An acidic patch on a protein poses a particular problem for a binder: its carboxylates are already well solvated, so whatever covers them must replace the water with suitable charges or hydrogen bonds. The target here, an SMI1/KNR4 family protein from Pasteurellaceae, presents such a surface across strands and loops, interspersed with tyrosines and arginines. All structures and outcomes described are computed predictions, and none comes from an assay.

The target sequence: MESLRVYRDNGKIDISLINEFEKKMMVKLPSSYKYLISNHNFLRPENDVFDYVDLDGKINDRDICFLGYGEANPYNIYSKLELFPFYGDMKGIVPFGVSGNGDYICFDYRFLEVDEEPKVVLIYHDDYIQDADGTMNPVVNLVAKNFEEFIESLHD

The starting 67-residue minibinder, our first lead: RDFDIRALIRERDAEDFDARVRDLDDGRIYSASVRNREDPGERKVRVYYREDGRYRSESQTVRVDRR

A model of the two together, with the target as the first chain:
């Protein structure tokens, strides 16, 4: 019972572009994600808002604009890899979308069990938490247990 | 909340745009994004602001006439 409506997209692309990214990042992207974005490059859903539990335990929300492949524009997925937090410090986190205020919606591979799909997380672009060893890390908020749940959760 | 967004929507013939908008109740300036809805007389507006050190956002639908 999935009723994702498309507000905008840049059409279909060869899935090889996504597979090249998958290989570069050394991860396995969810099959449902690959199918969706290959048919709707640079996807903007009609229902584009999701909820999450913020650091203070309160509900917050964001919107998503999907990153895309193969075209030179600000939402090209490779352009985000050159930006904080991705430019060398975040292993196992792969961005796939951005919110209107600049936060990142990502697949999180860091703590998976065998054969588990990556979780969907929201990473604040301008907030940090210090580890016990003094390292500053981005704030990472759980959004969904997998991509399918994330898509089903999108609302207006 | 009411924002001074209607004049911007009429002025901009673009379907999607970002803007700075004033909240008509408190006078503060916020960042906003504007996009079309299926109904051509409606726009979806998302506003972003900080409250107690955290980003918050709100969505609303604004009705406008088309020229």
């Amino acid at each position: 019972m999935e009723s994702l409506r498309v507000y905008r997209d840049n059409g279909k692309i060869d899935i090889s572009l996504i597979n090249e990214f998958e290989k570069k990042m050394m991860v396995k992207l969810p099959s449902s994600y690959k199918y969706l974005i290959s048919n709707h490059n640079f996807l903007r859903p009609e229902n584009d808002v999701f909820d999450y539990v913020d650091l203070d335990g309160k509900i917050n929300d964001r919107d998503i604009c999907f990153l895309g492949y193969g075209e030179a524009n600000p939402y090209n997925i490779y352009s985000k890899l050159e930006l904080f937090p991705f430019y060398g410090d975040m292993k196992g986190i792969v961005p796939f979308g951005v919110s209107g205020n600049g936060d990142y919606i990502c697949f999180d591979y860091r703590f998976l069990e065998v054969d588990e799909e990556p979780k969907v997380v929201l990473i604040y672009h301008d907030d940090y938490i210090q580890d016990a060893d003094g390292t500053m890390n981005p704030v990472v908020n759980l959004v969904a247990k997998n991509f399918e749940e994330f898509i089903e959760s999108l609302h207006d | 909340r009411d924002f001074d967004i209607r004049a911007l929507i009429r002025e901009r013939d673009a379907e999607d745009f970002d803007a700075r908008v004033r909240d008509l109740d408190d006078g503060r300036i916020y960042s906003a994004s504007v996009r079309n809805r299926e109904d051509p007389g409606e726009r979806k507006v998302r506003v972003y602001y900080r409250e107690d050190g955290r980003y918050r956002s709100e969505s609303q639908t604004v009705r406008v006439d088309r020229r």

The first variant gives the binder histidine in place of Arg37 and aspartate in place of Ser57. Predicted binding falls sharply, and no reliable pose emerges. Arg37 pairs with target Asp156, while Ser57 hydrogen-bonds to target Asp61. A carboxylate beside Asp61 would plausibly be repelled, though either mutation could be responsible.

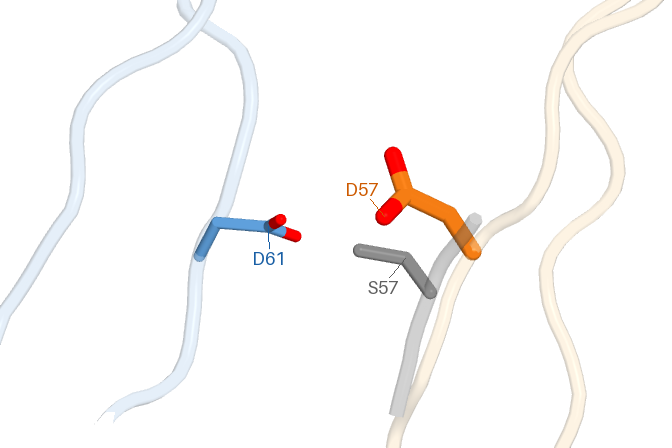
Aspartate in place of Ser57 near target Asp61, with old side chains gray, new ones orange and target residues blue. Each close-up shows one of several predicted models, with close polar atoms joined by dashes; some don't hold up in repeat predictions, and the text doesn't count them.

Introducing glutamine in place of Tyr48 and lysine in place of Arg50 is expected to lower binding greatly. On the binder's third strand, Tyr48 hydrogen-bonds to target Asp63 and covers Gly100 and Asn101, and Arg50 pairs with target Asp126. Lysine keeps the charge, but glutamine lacks the ring's broad face. The variant cannot be placed with confidence.

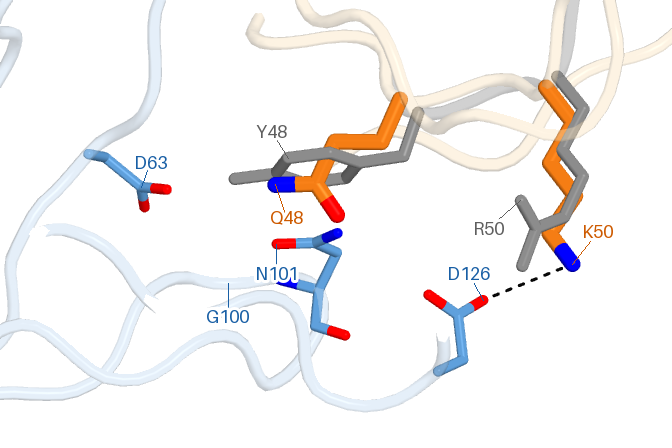
Glutamine 48 and lysine 50 with target Asp63, Gly100, Asn101 and Asp126.

According to the structural model, alanine in place of Arg35, leucine in place of Asn36 and glycine in place of Arg54 decrease binding markedly, leaving the pose uncertain. Arg35, on the second strand, rests against target Tyr7, hydrogen-bonds to the target backbone and pairs with target Glu46 and Asp48. Alanine cannot span that network, although losing Arg54's salt bridge to target Asp56 may also matter.

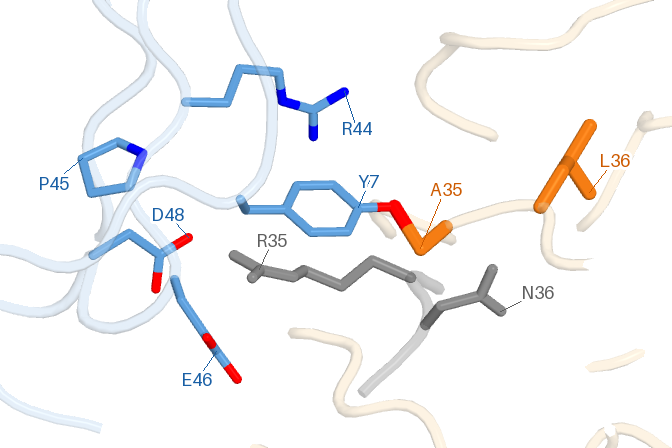
Alanine 35 and leucine 36 with target Tyr7, Arg44, Pro45, Glu46 and Asp48.

Evaluating isoleucine in place of Arg35, asparagine in place of Lys44 and lysine in place of Arg46 suggests much poorer binding, with no dependable pose. In the lead, Lys44 pairs with target Asp48 and Asp156, and Arg46 with target Asp61 and Asp63. Removing two positive charges from this acidic neighborhood is a likely cost.

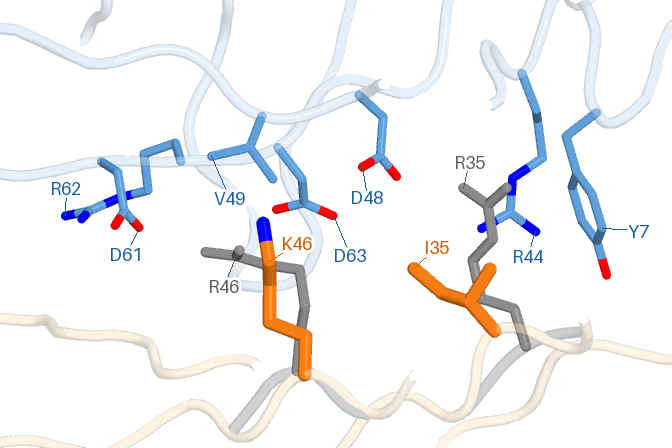
Isoleucine 35 and lysine 46, laid onto the earlier pose, near target Tyr7, Asp48, Asp61 and Asp63.

With isoleucine in place of Asn36 and leucine in place of Glu38, predicted affinity trails the current lead by far. The backbone hydrogen bond from Asn36 to target Tyr7 disappears, as does Glu38's salt bridge to target Arg5. The binder shifts, and its Asp16 loses target Arg8 and Arg44. Neither hydrophobic replacement finds a lasting contact.

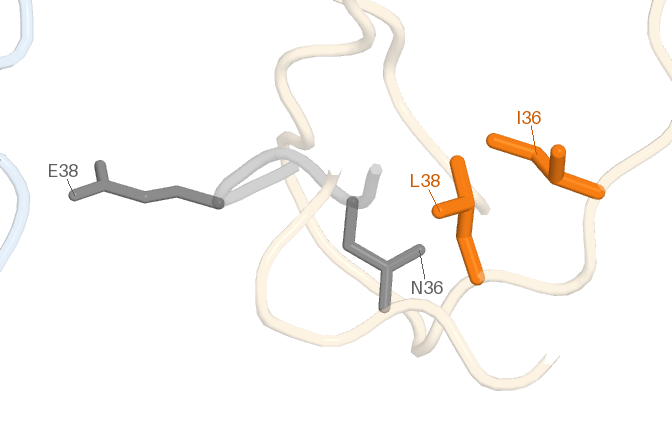
Isoleucine 36 and leucine 38, with the old binder laid onto the new pose and no target residue close enough to draw.

When asparagine is introduced in place of each of Arg35, Arg54 and Tyr55, modelled binding declines steeply and the pose becomes unreliable. Tyr55, on the fourth strand, lies against target Asn101 and His125. Three short amides probably cannot replace that ring and two long, charged side chains.

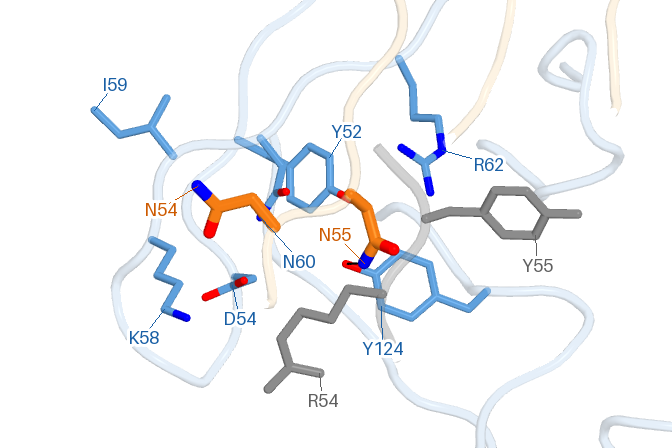
Asparagines 54 and 55 near target residues including Asp54, Asn60, Arg62 and Tyr124.

Predicted binding with aspartate in place of Tyr55 and alanine in place of Glu58 is reduced. Asp55 keeps the backbone hydrogen bond to target Asn60 and adds bonds to target Arg62 and Asn101. However, it loses target His125 and brings negative charge near target Asp126, which may outweigh those gains. Position 58 has no persistent contact in either form.

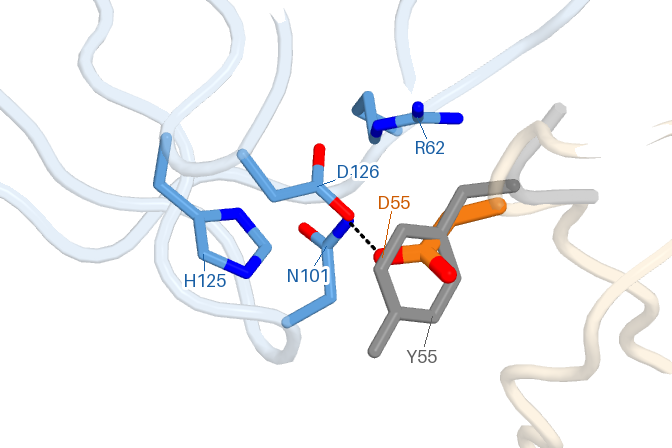
Aspartate 55 with target Arg62, Asn101, His125 and Asp126.

Introducing glutamine in place of Asn36 and threonine in place of Arg50 is predicted to lower binding. Gln36 preserves the backbone hydrogen bond to target Tyr7, whereas the short, neutral Thr50 no longer reaches target Asp126. That missing salt bridge is the most visible explanation.

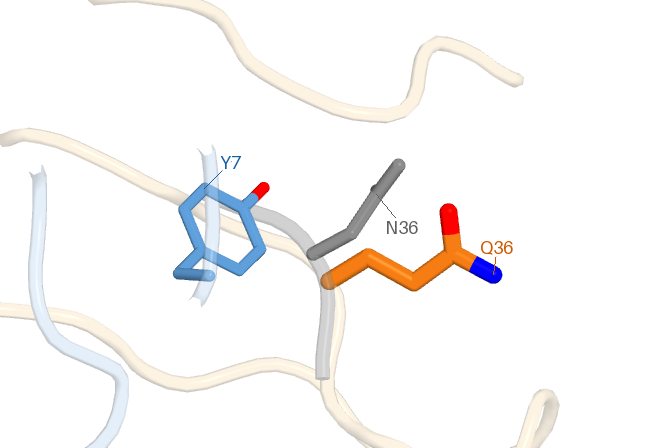
Glutamine 36 beside target Tyr7.

In the model, isoleucine in place of both Leu8 and Val34, with glutamine in place of Asn36, decreases binding. Positions 8 and 34 stay clear of the target, and this time Gln36 rests against target Tyr7 without the backbone bond. The contacts say little about why such conservative mutations cost binding.

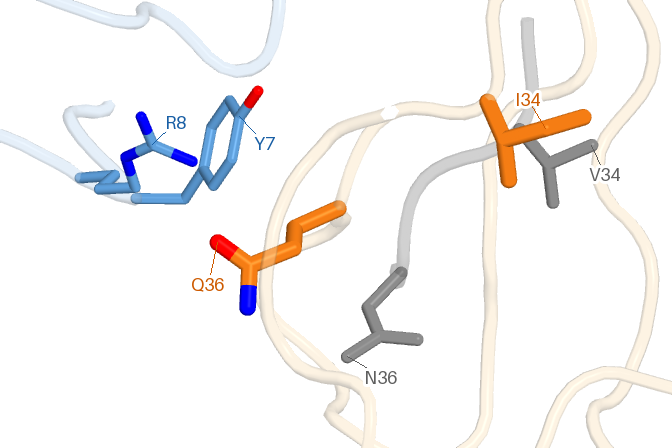
Isoleucine 34 and glutamine 36 near target Tyr7 and Arg8.

Assessing lysine in place of Arg35, aspartate in place of Arg46 and isoleucine in place of Ser59 suggests far poorer binding, without a trustworthy pose. Ser59 only grazes target Val49. The clearest suspect is the charge reversal at position 46, facing target Asp61 and Asp63, though lysine also offers fewer hydrogen-bond donors than Arg35.

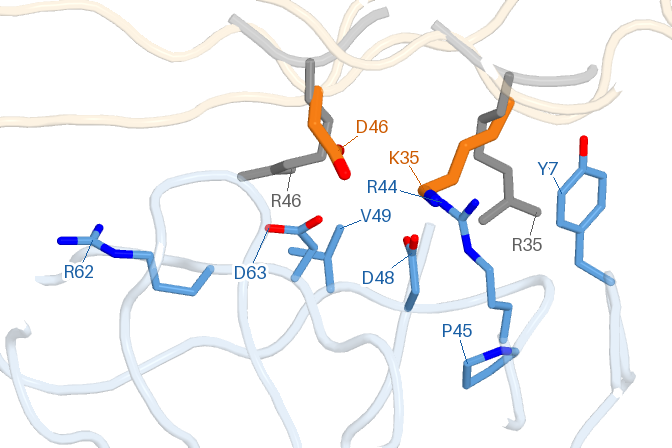
Lysine 35 and aspartate 46, laid onto the earlier pose, near target Tyr7, Asp48, Val49 and Asp63.

With tyrosine in place of Glu38 and valine in place of Tyr48, computed affinity falls well short of the current lead, and the pose is unresolved. Valine suits a strand but has neither the hydroxyl for target Asp63 nor the ring's reach. Tyr38 also gives up the charge that pairs with target Arg5.

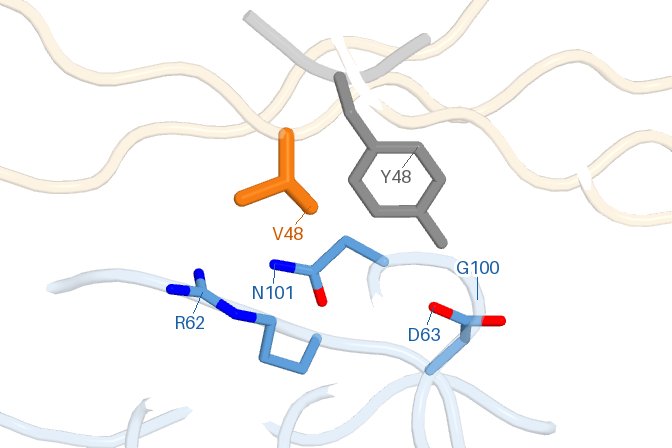
Valine 48 with target Arg62, Asp63, Gly100 and Asn101.

When the lead takes leucine in place of Glu38, methionine in place of Arg46 and asparagine in place of Arg50, predicted binding drops heavily. No pose is convincing. Methionine might mimic Arg46's packing against target Val49, but all three replacements are neutral and cannot form the original salt bridges.

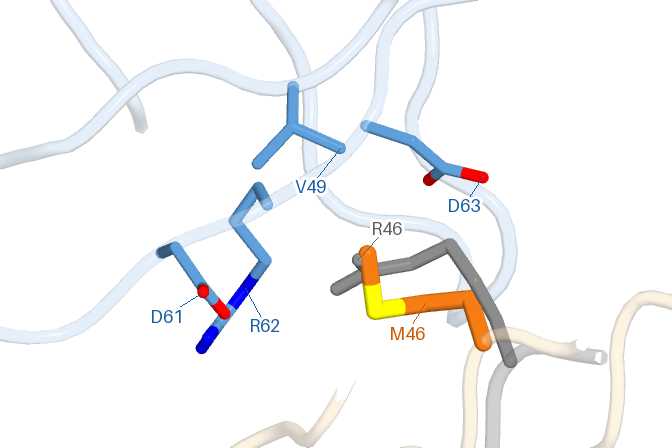
Methionine 46 with target Val49, Asp61, Arg62 and Asp63.

Modelled binding with alanine in place of Arg35, phenylalanine in place of Asn36 and glutamine in place of Arg46 is greatly reduced. The binder shifts, Ala35 loses contact and Phe36 only brushes target Tyr7. Gln46 still lies against target Val49 and Asp63 but forms no salt bridges, hinting that packing alone is insufficient.

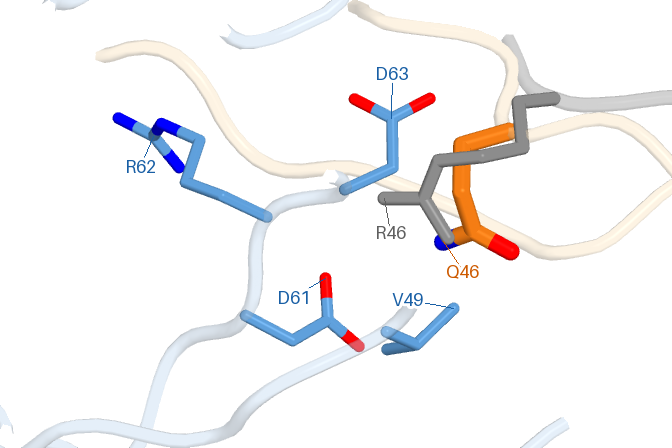
Glutamine 46 with target Val49, Asp61, Arg62 and Asp63.

Introducing threonine in place of Asp2, proline in place of Phe17 and histidine in place of Ser31 is expected to raise binding. His31 just reaches target Gly100, and the other two make no stable contact. Binder Glu15 now engages target Tyr7 and Arg44, while Asp16 lets go. Proline may reshape this loop, but its effect is not isolated. All three mutations carry forward into the new lead.

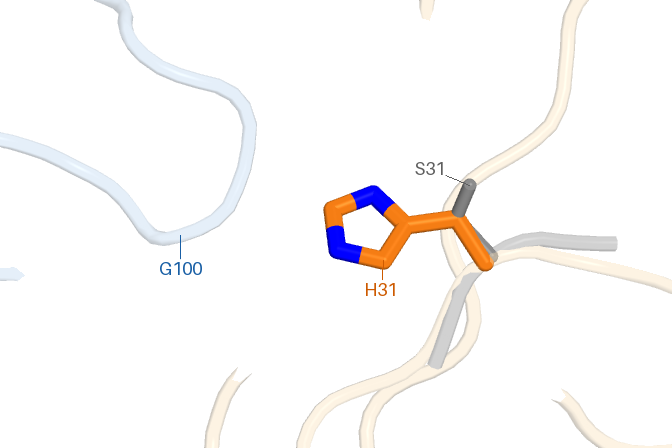
Histidine 31 beside target Gly100.

According to the model, serine in place of Asp16 and glutamine in place of Asp18 increase binding further. Neither aspartate holds the target in the current lead. Gln18 lies against target Tyr75 and Gly100 and hydrogen-bonds to the backbone of target Ser99, while Ser16 makes only glancing contact. Binder Pro17 now settles against target Arg44, Cys65 and Tyr75. A less acidic loop may approach more easily, apparently offsetting salt bridges lost from binder Arg37, Lys44 and Arg46. Both mutations are kept.

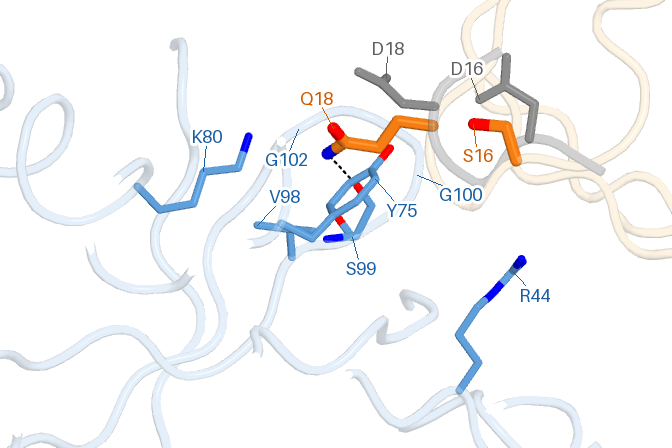
Serine 16 and glutamine 18, with the old binder laid onto the new pose, near target Arg44, Tyr75, Ser99 and Gly100.

Evaluating asparagine in place of Tyr48 and histidine in place of Arg50 suggests poorer binding than this updated lead. Asn48 retains only target Asn101, losing the ring's wider packing and the hydrogen bonds to target Asp63. His50 scarcely reaches target Asp126. Both replacements seem too short for their partners.

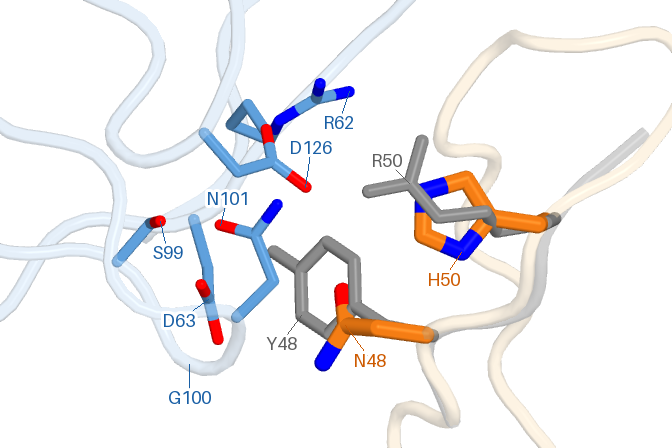
Asparagine 48 and histidine 50 near target Arg62, Asp63, Gly100, Asn101 and Asp126.

With isoleucine in place of Ala32 and glutamine in place of Arg46, predicted affinity lags far behind the current lead, and the pose is in doubt. Ala32 skims target Gly100, where extra bulk might crowd the interface, and glutamine cannot keep Arg46's salt bridge to target Asp61.

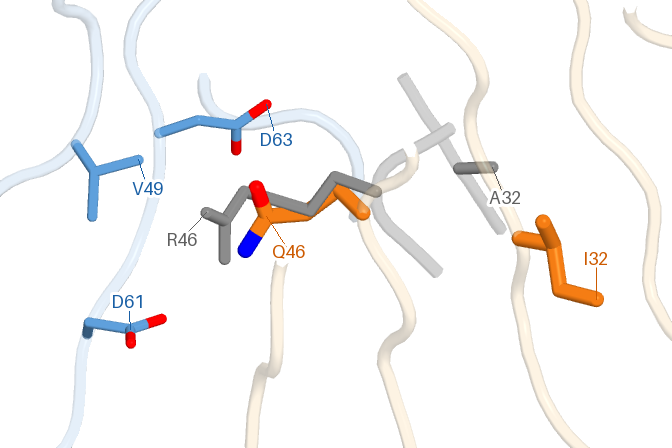
Isoleucine 32 and glutamine 46 near target Val49, Asp61 and Asp63.

The best design overall therefore carries Thr2, Ser16, Pro17, Gln18 and His31. It has a confidently modelled interface and is predicted to bind far better than the starting design.

Its sequence: RTFDIRALIRERDAESPQARVRDLDDGRIYHASVRNREDPGERKVRVYYREDGRYRSESQTVRVDRR

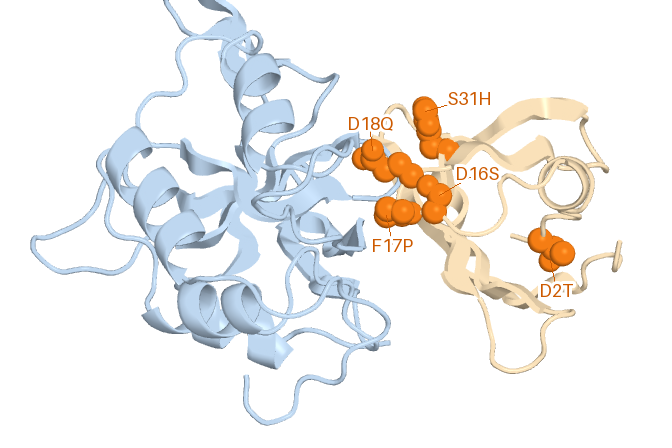
The final complex, with the target pale blue, the binder pale orange and the mutated side chains as orange spheres.

The predictions favor a sheet that meets this target's carboxylates with long, positive side chains: binder Arg35 for target Glu46 and Asp48, Arg46 for Asp61, and Arg50 for Asp126, supported by binder Lys44 and Arg54. They favor tyrosines at binder positions 48 and 55 to cover the target's Asn101 region, Asn36 beside target Tyr7, and a small hydrogen-bonding residue at 57.

In the binder's loop, they favor Glu15 facing target Arg8 and Arg44, with proline and a neutral amide at 17 and 18 against target Tyr75. They disfavor acids at binder positions 46, 55 and 57, smaller replacements for the tyrosines, and loss of the central arginines. Because every variant combines mutations, these preferences remain inferences about individual positions.